Biochemist: The target is a PAS domain-containing protein from Oceanospirillaceae, possibly just one domain of it: MTQFEDFEALIGNANVGIHCVDKNGYIIYANAQELETLGYQRDEYIGHHVSEFEVEEGSLQQLMFLLNSMSTLENYPYKVKGKNGIKHIVFHSSIYQKEGEFVHTRCFGNEVDPAIFEVYQRLLAQ

The starting design is a 66-residue minibinder: MTRIAREILEFLRKHPERYPGKPEEYAELYREGLKEGIEELLKSGSLSPESTFNLRNILEVLDREA

Folding the sequences together gives this model.
């Protein structure tokens, strides 16, 4: 394995969590890795509003603001409420539009060690 | 129909009040958006070899019929 210290090295542990969120904030898809990482059964996660999984007050609002402003987020650290505790995720997210209409987001992320998560937080806070 | 489109379709059929119209068309639209997103991420050129391999495997799943 390579000796990276960037996001690619941290997510190179073979697993990628994937989820999609519709225009109203509902999770419409999540792959098996996403569910396993967060500890949810399908019906505990899919179909639920993303606000149900917010950890830090205001963090979802900030995420949505940045994503809508930039259309794509890369190496974004975000804490997620898992079934058995807080999960530290670093993800890439983008908005899919078709004919000018918002269809859904698509988010690709991996759980990282809290120490690595803090590095991404400091980089984001510049 | 791909496996991932089938999974999305199962969700859409449980919530007809949120997704009026033909669920199959919505499911394919969502699968197309996911595929495009993976392709965009792969084009970034910033991914490790392992992440690239995993995402390409996911693209293959997205293209298979379940």
């Amino acid at each position: 394995m390579t000796q990276f210290e960037d996001f690619e090295a941290l997510i190179g542990n073979a697993n990628v969590g994937i989820h999609c969120v519709d225009k109203n904030g509902y999770i419409i898809y999540a792959n098996a890795q996403e569910l396993e990482t967060l500890g949810y059964q399908r019906d505990e996660y899919i179909g639920h509003h993303v606000s149900e999984f917010e950890v830090e007050e205001g963090s979802l609002q900030q995420l949505m603001f940045l994503l809508n402003s930039m259309s794509t987020l890369e190496n974004y650290p975000y804490k997620v409420k898992g079934k058995n505790g807080i999960k530290h995720i670093v993800f890439h997210s983008s908005i899919y539009q078709k004919e000018g209409e918002f269809v859904h987001t698509r988010c690709f992320g991996n759980e990282v060690d809290p120490a690595i998560f803090e590095v991404y937080q400091r980089l984001l806070a510049q | 129909m791909t496996r991932i489109a089938r999974e999305i379709l199962e969700f859409l059929r449980k919530h007809p009040e949120r997704y009026p119209g033909k669920p199959e068309e919505y499911a394919e639209l969502y699968r197309e958006g996911l595929k495009e997103g993976i392709e965009e991420l792969l084009k970034s050129g910033s991914l490790s070899p392992e992440s690239t391999f995993n995402l390409r495997n996911i693209l293959e799943v997205l293209d298979r019929e379940a």

Where does it sit?

Structural biologist: Mostly on the target's strands. Binder helix 1 lies against target Ile28 and Tyr29, helix 2 runs past Val103, Arg106, Phe108 and His92, and helix 3 reaches the loop holding Ala14 and Val16. All structures and outcomes here are computed, and none is measured. Each mutant is compared with the reference, the best design so far.

Biochemist: What does L34Y+E50D do to the binder?

Structural biologist: Leu34 rests against target Tyr29 and Phe108, while Glu50 has no steady partner. The mutant is predicted to bind worse. Its placement is uncertain, but a bulkier, polar tyrosine may fit poorly between those rings.

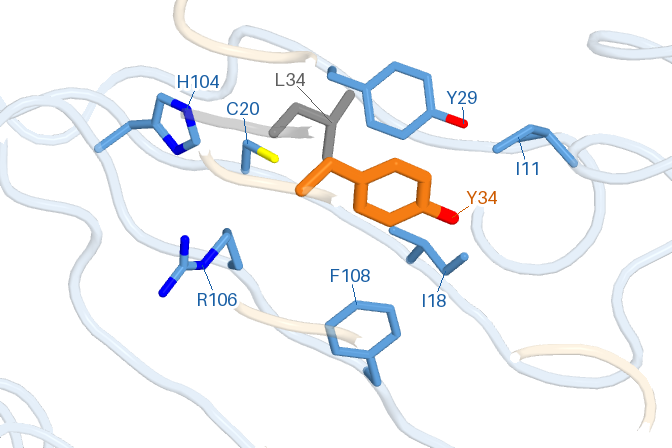
L34Y near target Tyr29 and Phe108, with the old side chain gray, the new one orange and target residues blue. Dashes in these pictures mark polar contacts in a single prediction; the text goes by what most predictions agree on, which may be fewer bonds.

Biochemist: And I38M+L41A+L55F?

Structural biologist: Ile38 touches target Phe108, Leu41 touches His92 and Phe108, and Leu55 touches Val16. The ranking hardly moves. With no dependable pose, I can't tell whether the changes are harmless or cancel out.

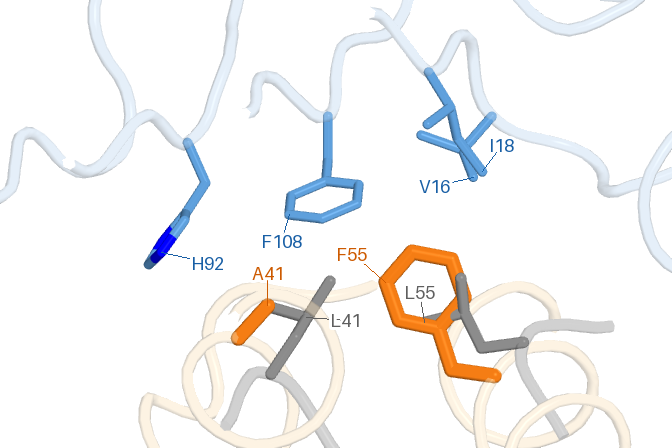
L55F and L41A with target Val16, Ile18, His92 and Phe108.

Biochemist: What about G33N+E40F?

Structural biologist: Both residues engage target Arg106, Gly33 by a backbone hydrogen bond and Glu40 by a salt bridge. This one comes out behind in the prediction, without a clear pose. Phenylalanine cannot pair with a charge, and asparagine may crowd a spot where glycine allows close approach.

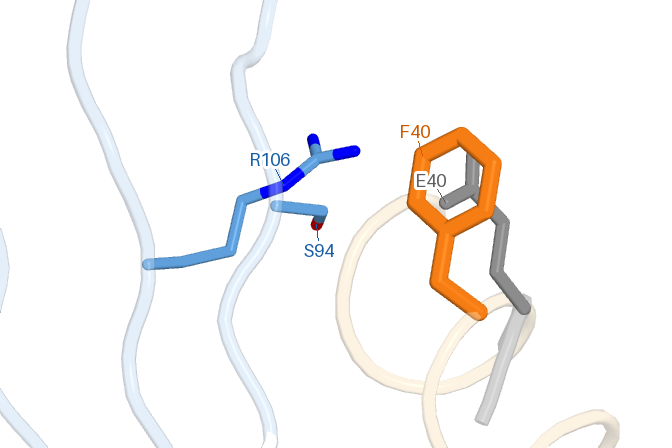
E40F, laid onto the earlier design's pose, with target Ser94 and Arg106.

Biochemist: How does R18V+L29Y fare?

Structural biologist: Arg18 lies on target Tyr26 and hydrogen-bonds to the Gly47 backbone; Leu29 meets Lys98 and Val103. The pair ranks worse. The new contacts are uncertain, though valine's side chain cannot make that bond and tyrosine may be too large at 29.

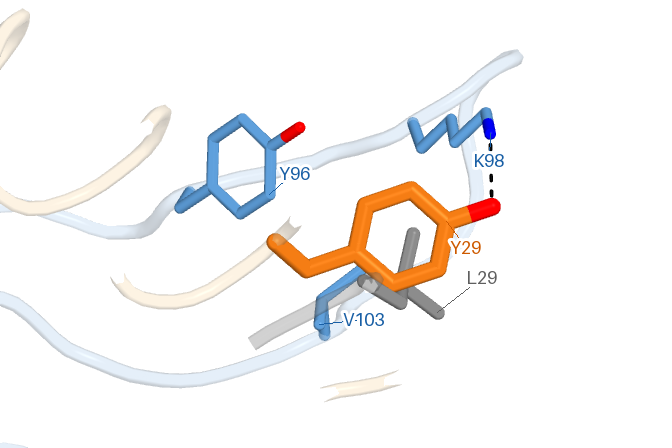
L29Y with target Tyr96, Lys98 and Val103.

Biochemist: What happens with L41A+E50K?

Structural biologist: Leu41 sits on target His92 and Phe108, and Glu50 has no lasting contact. This mutant is predicted to bind far better and becomes the reference. Ala41 keeps both partners, while Lys50 forms a salt bridge with target Glu8 and touches Asn13. Binder Glu40 trades target Arg106 for a hydrogen bond to His92, though it nears the like charge of Glu74, and binder Ser46 now meets Glu74. A smaller side chain may let helix 2 settle differently, and removing an acid near target Glu8 may help, but I can't divide the credit.

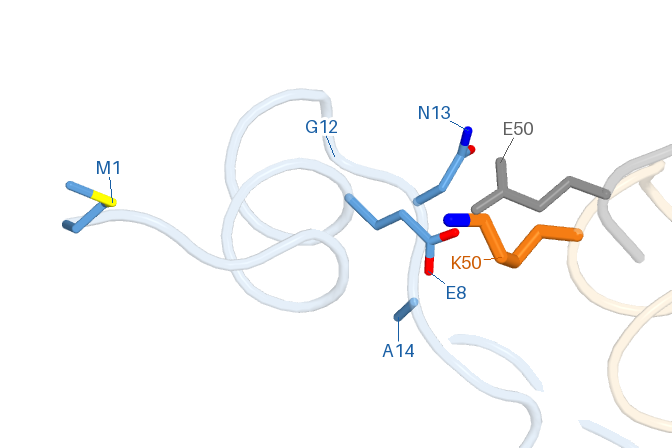
E50K with target Glu8, Gly12, Asn13 and Ala14.

Biochemist: From there, Y19F+S51T?

Structural biologist: Tyr19 hydrogen-bonds to target Asp22; Ser51 touches Val16 and hydrogen-bonds to Asn110. The mutant falls far behind in the prediction. Thr51 keeps both contacts, but Phe19 only grazes Asp22 and Ile28, and binder Asn54 loses a bond to the target's Val16 backbone. The missing tyrosine hydroxyl is a plausible cause.

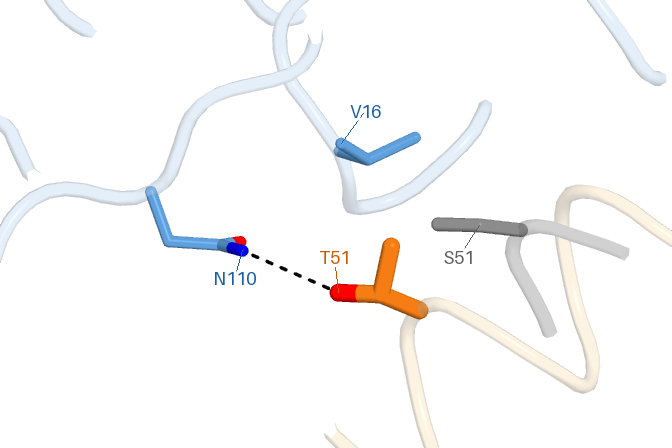
S51T with target Val16 and Asn110.

Biochemist: What do you see for F11L+D63E?

Structural biologist: Phe11 nestles against target Ile28, Ile46 and Gly47, and Asp63 holds nothing steadily. This ranks better, so both mutations are carried forward. Leu11 keeps all the same neighbours, suggesting the patch needs no aromatic ring, and Glu63 still lacks a partner. Binder Glu40 is no longer close to target Glu74, but the contacts don't clearly explain the gain.

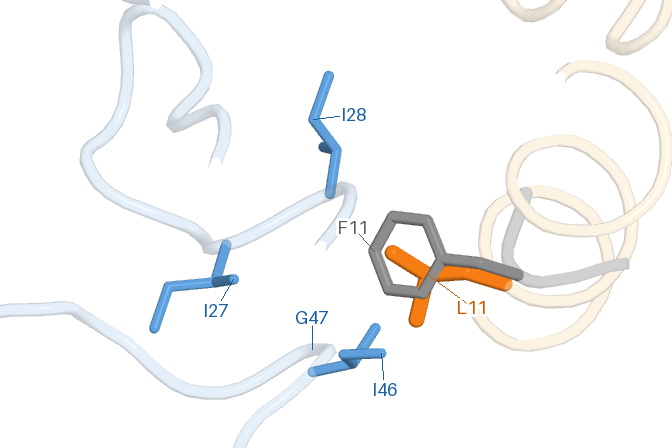
F11L with target Ile27, Ile28, Ile46 and Gly47.

Biochemist: And Y19F+S46K+N54Q?

Structural biologist: Tyr19 bonds to target Asp22, Ser46 touches Glu74, and Asn54 lies along Asn15 and Val16, bonding to the latter's backbone. Predicted binding is far worse, and the pose is unreliable. The hydroxyl at 19 is gone again, but the other changes could contribute.

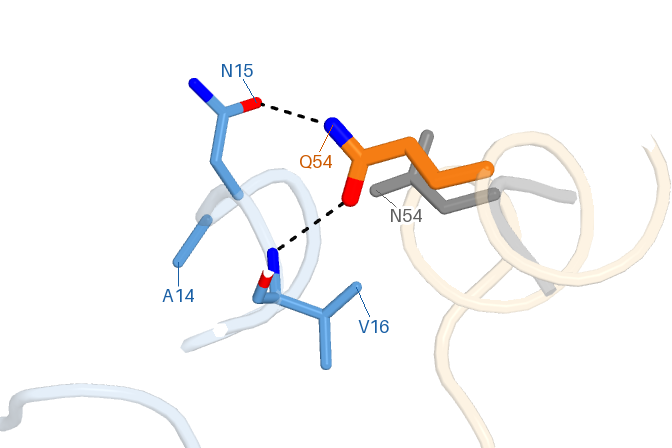
N54Q with target Ala14, Asn15 and Val16.

Biochemist: Suppose Tyr19 stays, in I38M+S46K+N54Q?

Structural biologist: Ile38 rests on target Phe108, Ser46 on Glu74, and Asn54 on Asn15 and Val16. The mutant ranks far worse. Yet Met38 still reaches Phe108, Lys46 forms a salt bridge with Glu74, and Gln54 keeps the backbone bond and adds one to Asn15. Those contacts don't account for the drop.

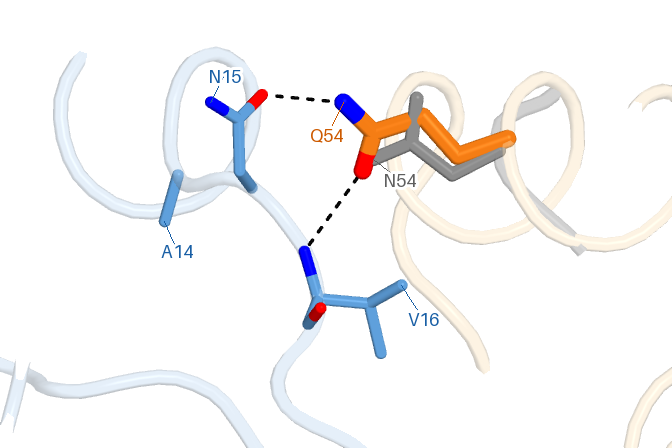
N54Q beside target Ala14, Asn15 and Val16.

Biochemist: How does Y19F+S51T do on the present reference?

Structural biologist: Tyr19 still bonds to target Asp22, and Ser51 contacts Val16 and Asn110. Again the pair comes out far behind in the prediction. Phe19 lies on Ile28 without the Asp22 bond, Thr51 holds only Asn110, and binder Asn54 loses its bond to the target backbone. Nonpolar packing at 19 may be a poor substitute for the hydrogen bond.

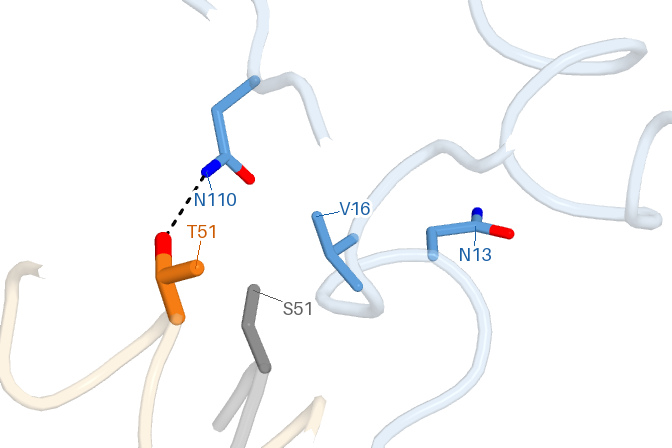
S51T with target Asn13, Val16 and Asn110.

Biochemist: And with a different companion, in K50S+S51T?

Structural biologist: In this reference Lys50 just touches target Asn13, while Ser51 meets Val16 and Asn110. The prediction is essentially level, so the reference stays. Both replacements keep those contacts; binder Leu47 gains target His92, and binder Asn54 again loses its backbone bond. Threonine therefore seems tolerable, which points to Y19F in the earlier pairs, and lysine at 50 appears dispensable.

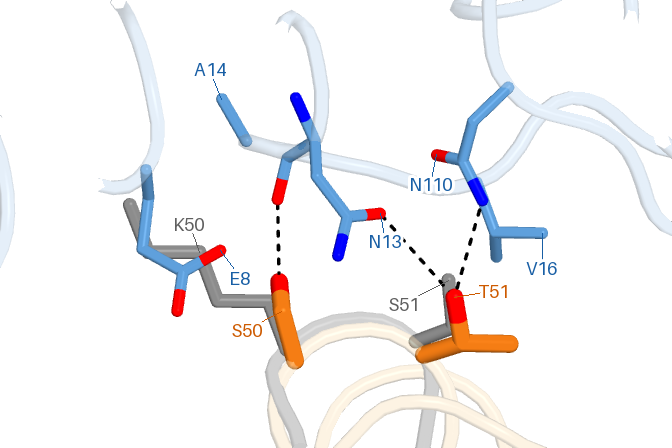
S51T and K50S with target Glu8, Asn13, Val16 and Asn110.

Biochemist: What about just S46K+N54Q?

Structural biologist: Ser46 starts against target Glu74, and Asn54 against Asn15 and Val16. This is predicted to bind far worse. Lys46 pairs with Glu74 and Gln54 keeps the backbone bond, but binder Leu34 loses target Phe108, Ala41 loses His92, and Ser51 loses its bond to Asn110. Perhaps accommodating the long lysine disturbs the wider fit.

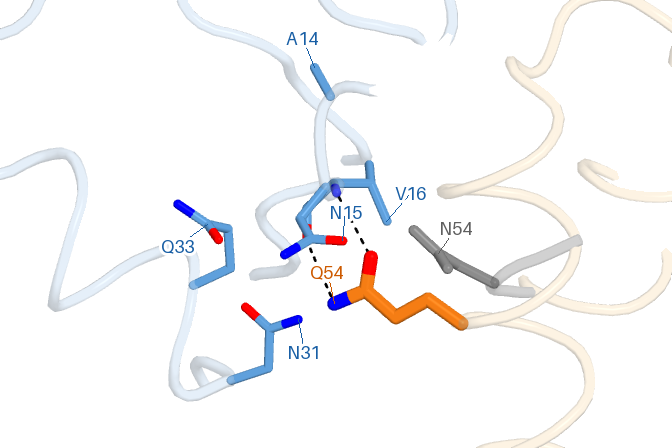
N54Q with target Ala14, Asn15, Val16, Asn31 and Gln33.

Biochemist: How about R18E+E36F?

Structural biologist: Arg18 contacts target Tyr26 and Gly47; Glu36 lies on Tyr96 and forms a salt bridge with Arg106. The mutant ranks far worse and has no settled placement. It plausibly suffers both from putting an acid near target Asp22 and from removing the acid beside Arg106.

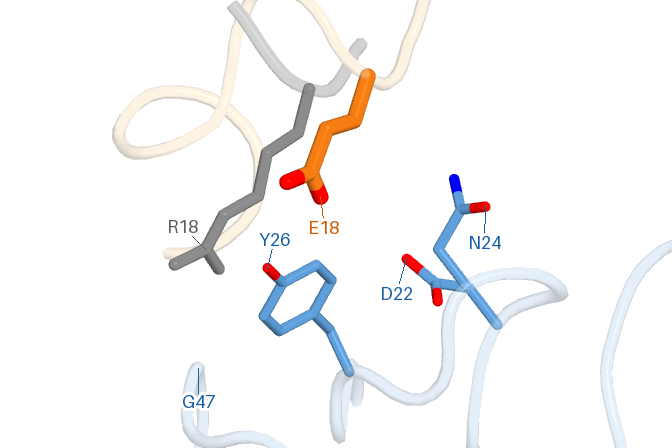
R18E, laid onto the earlier design's pose, with target Asp22, Tyr26 and Gly47.

Biochemist: And L34H+N54T?

Structural biologist: Leu34 sits among target Cys20, Tyr29 and Phe108, and Asn54 bonds to the Val16 backbone. The prediction puts this far behind, with the pose in doubt. Histidine, like tyrosine earlier, brings a polar ring into a greasy site, and threonine may be too short for the bond.

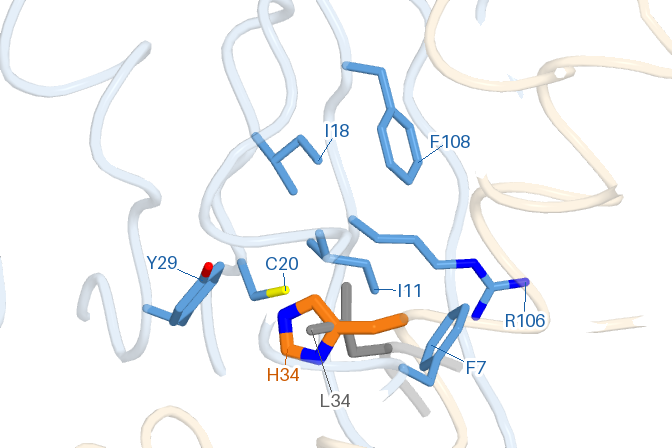
L34H with target Ile18, Cys20, Tyr29 and Phe108.

Biochemist: What comes of I38M+S46K+N57A?

Structural biologist: Ile38 touches target Phe108, Ser46 touches Glu74, and Asn57 has no regular partner. It ranks far worse. Met38 keeps Phe108, Lys46 pairs with Glu74, and Ala57 meets target Leu10, while binder Asn54 loses its backbone bond. S46K is the mutation these similar setbacks share, so I suspect it despite the salt bridge.

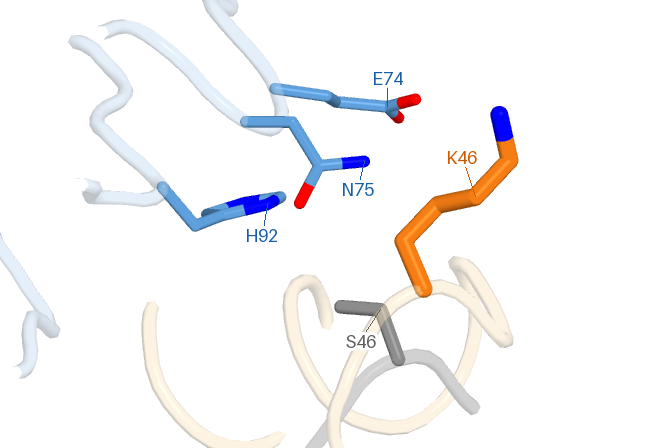
S46K with target Glu74, Asn75 and His92.

Biochemist: Then L29F+I58L?

Structural biologist: Leu29 lies against target Lys98 and Val103, and Ile58 only brushes Ile18. The mutant is predicted to bind far worse. Leu58 remains peripheral, and Phe29 keeps Lys98 but loses Val103. Farther off, binder Leu11 loses target Ile46 and binder Ser46 loses Glu74, though other contacts appear. A ring at 29 may shift the whole binder, consistent with the earlier tyrosine mutant.

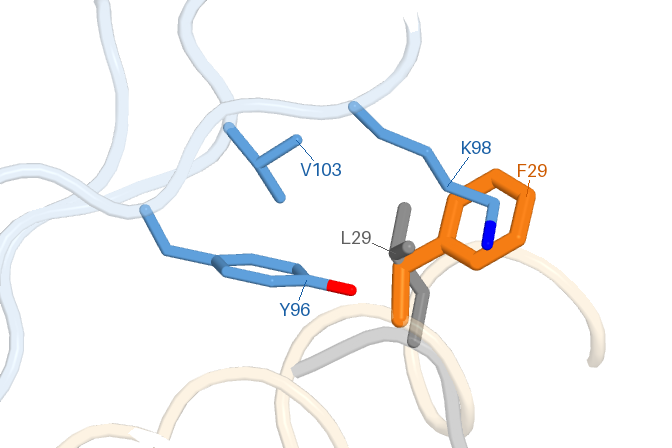
L29F with target Tyr96, Lys98 and Val103.

Biochemist: What about Y26K+I38M+N54Q?

Structural biologist: The binder's own Tyr26 has no stable target contact; Ile38 rests on target Phe108, and Asn54 on Asn15 and Val16. This comes out ahead in the prediction and takes over as the reference. Lys26 also has no partner, Met38 stays on Phe108, and Gln54 bonds to both Asn15 and the Val16 backbone. Binder Tyr19 gains target Ile28, Leu34 gains Ile18, and Leu47 gains His92, suggesting a snugger fit. No single mutation can claim the gain, but I38M+N54Q ranked far worse alongside S46K, which strengthens the case against Lys46.

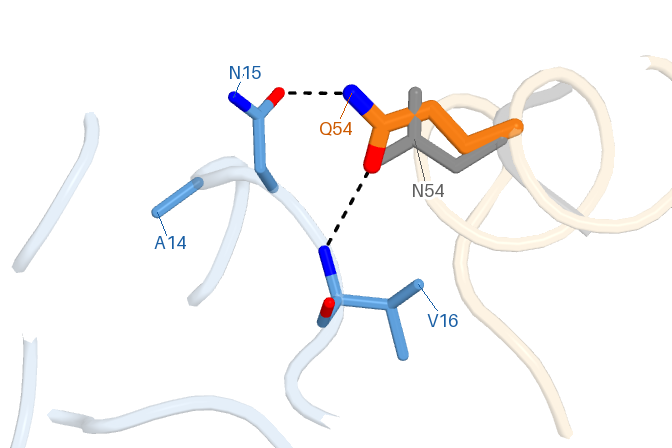
N54Q alongside target Ala14, Asn15 and Val16.

Biochemist: How does Y19L+L29E+A41L compare?

Structural biologist: Tyr19 bonds to target Asp22 and touches Ile28, Leu29 meets Lys98 and Val103, and Ala41 meets His92 and Phe108. The mutant ranks far worse, and its position is unresolved. It removes the hydroxyl, puts a charge beside target Val103 and restores bulk at 41; any of these could hurt.

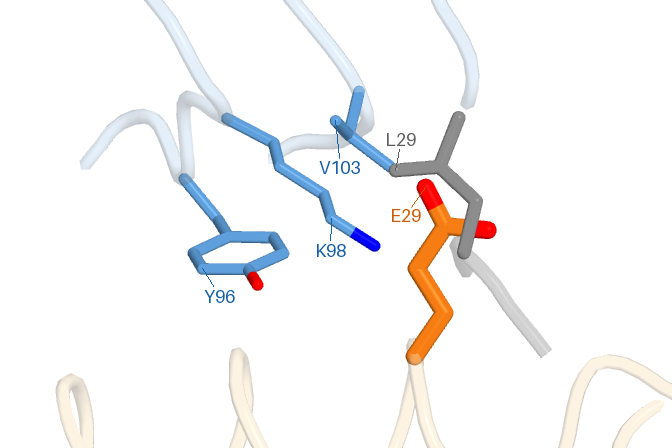
L29E with target Tyr96, Lys98 and Val103.

Biochemist: And Y19F+S46K?

Structural biologist: Tyr19 holds target Asp22 and Ile28, while Ser46 touches Glu74 and now hydrogen-bonds to His92. Predicted binding is far worse. Phe19 lies on target Tyr26 and Ile28, and Lys46 pairs with Glu74, but both hydrogen bonds are gone. Binder Arg3 gains a salt bridge with target Glu8, while Leu34 loses Ile18 and Gln54 loses its backbone bond. The new contacts apparently don't make up for the old.

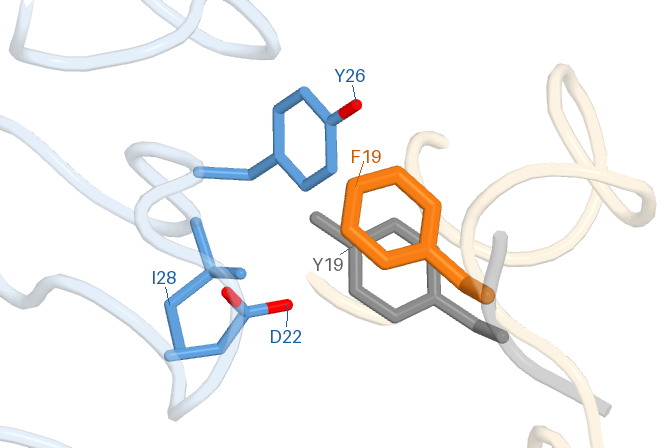
Y19F, with the old binder laid onto the new pose, near target Asp22, Tyr26 and Ile28.

Biochemist: Which design is best overall?

Structural biologist: The one carrying F11L+Y26K+I38M+L41A+E50K+N54Q+D63E. It ranks far better than the start, and its interface is confidently predicted: MTRIAREILELLRKHPERYPGKPEEKAELYREGLKEGMEEALKSGSLSPKSTFQLRNILEVLEREA

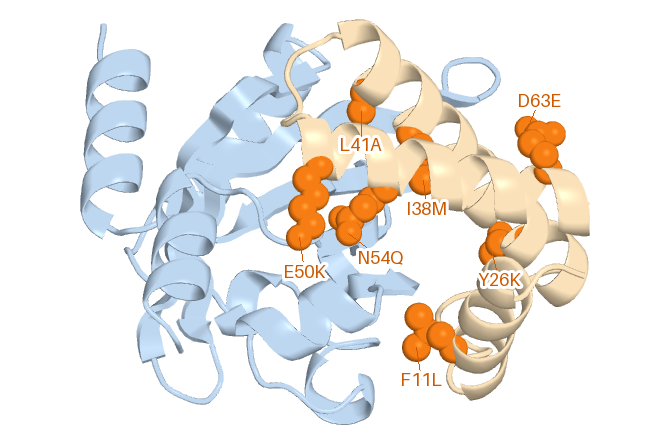
The whole final complex, with the target pale blue, the binder pale orange and side chains that differ from the start as orange spheres.

Biochemist: So what does this target want from a binder?

Structural biologist: The predictions favor a nonpolar core of modest side chains. Binder Ile4, Ile8, Leu11 and Tyr30 cover the surface around target Ile28 and Tyr29. Leu34, Met38, Ala41 and Leu55 surround target Phe108, and Leu29 rests on Lys98 and Val103.

Around that core, they favor well-placed polar groups: binder Tyr19 for target Asp22, Arg18 for the Gly47 backbone, Glu7 for Arg42, and Gly33 and Glu36 for Arg106. A small Ser46 suits target His92 and Glu74, serine or threonine at 51 reaches Asn110, and an amide at 54 meets Asn15 and Val16. Position 50 takes lysine or serine.

They argue against losing the hydroxyl at 19, lysine at 46, rings at 29 or 34, acid at 29, and replacing Arg18, Gly33 or Glu36. Every mutation came with others, so these remain inferences, best supported at 19 and 46. The predictions favor preserving the overall fit over adding a tempting salt bridge.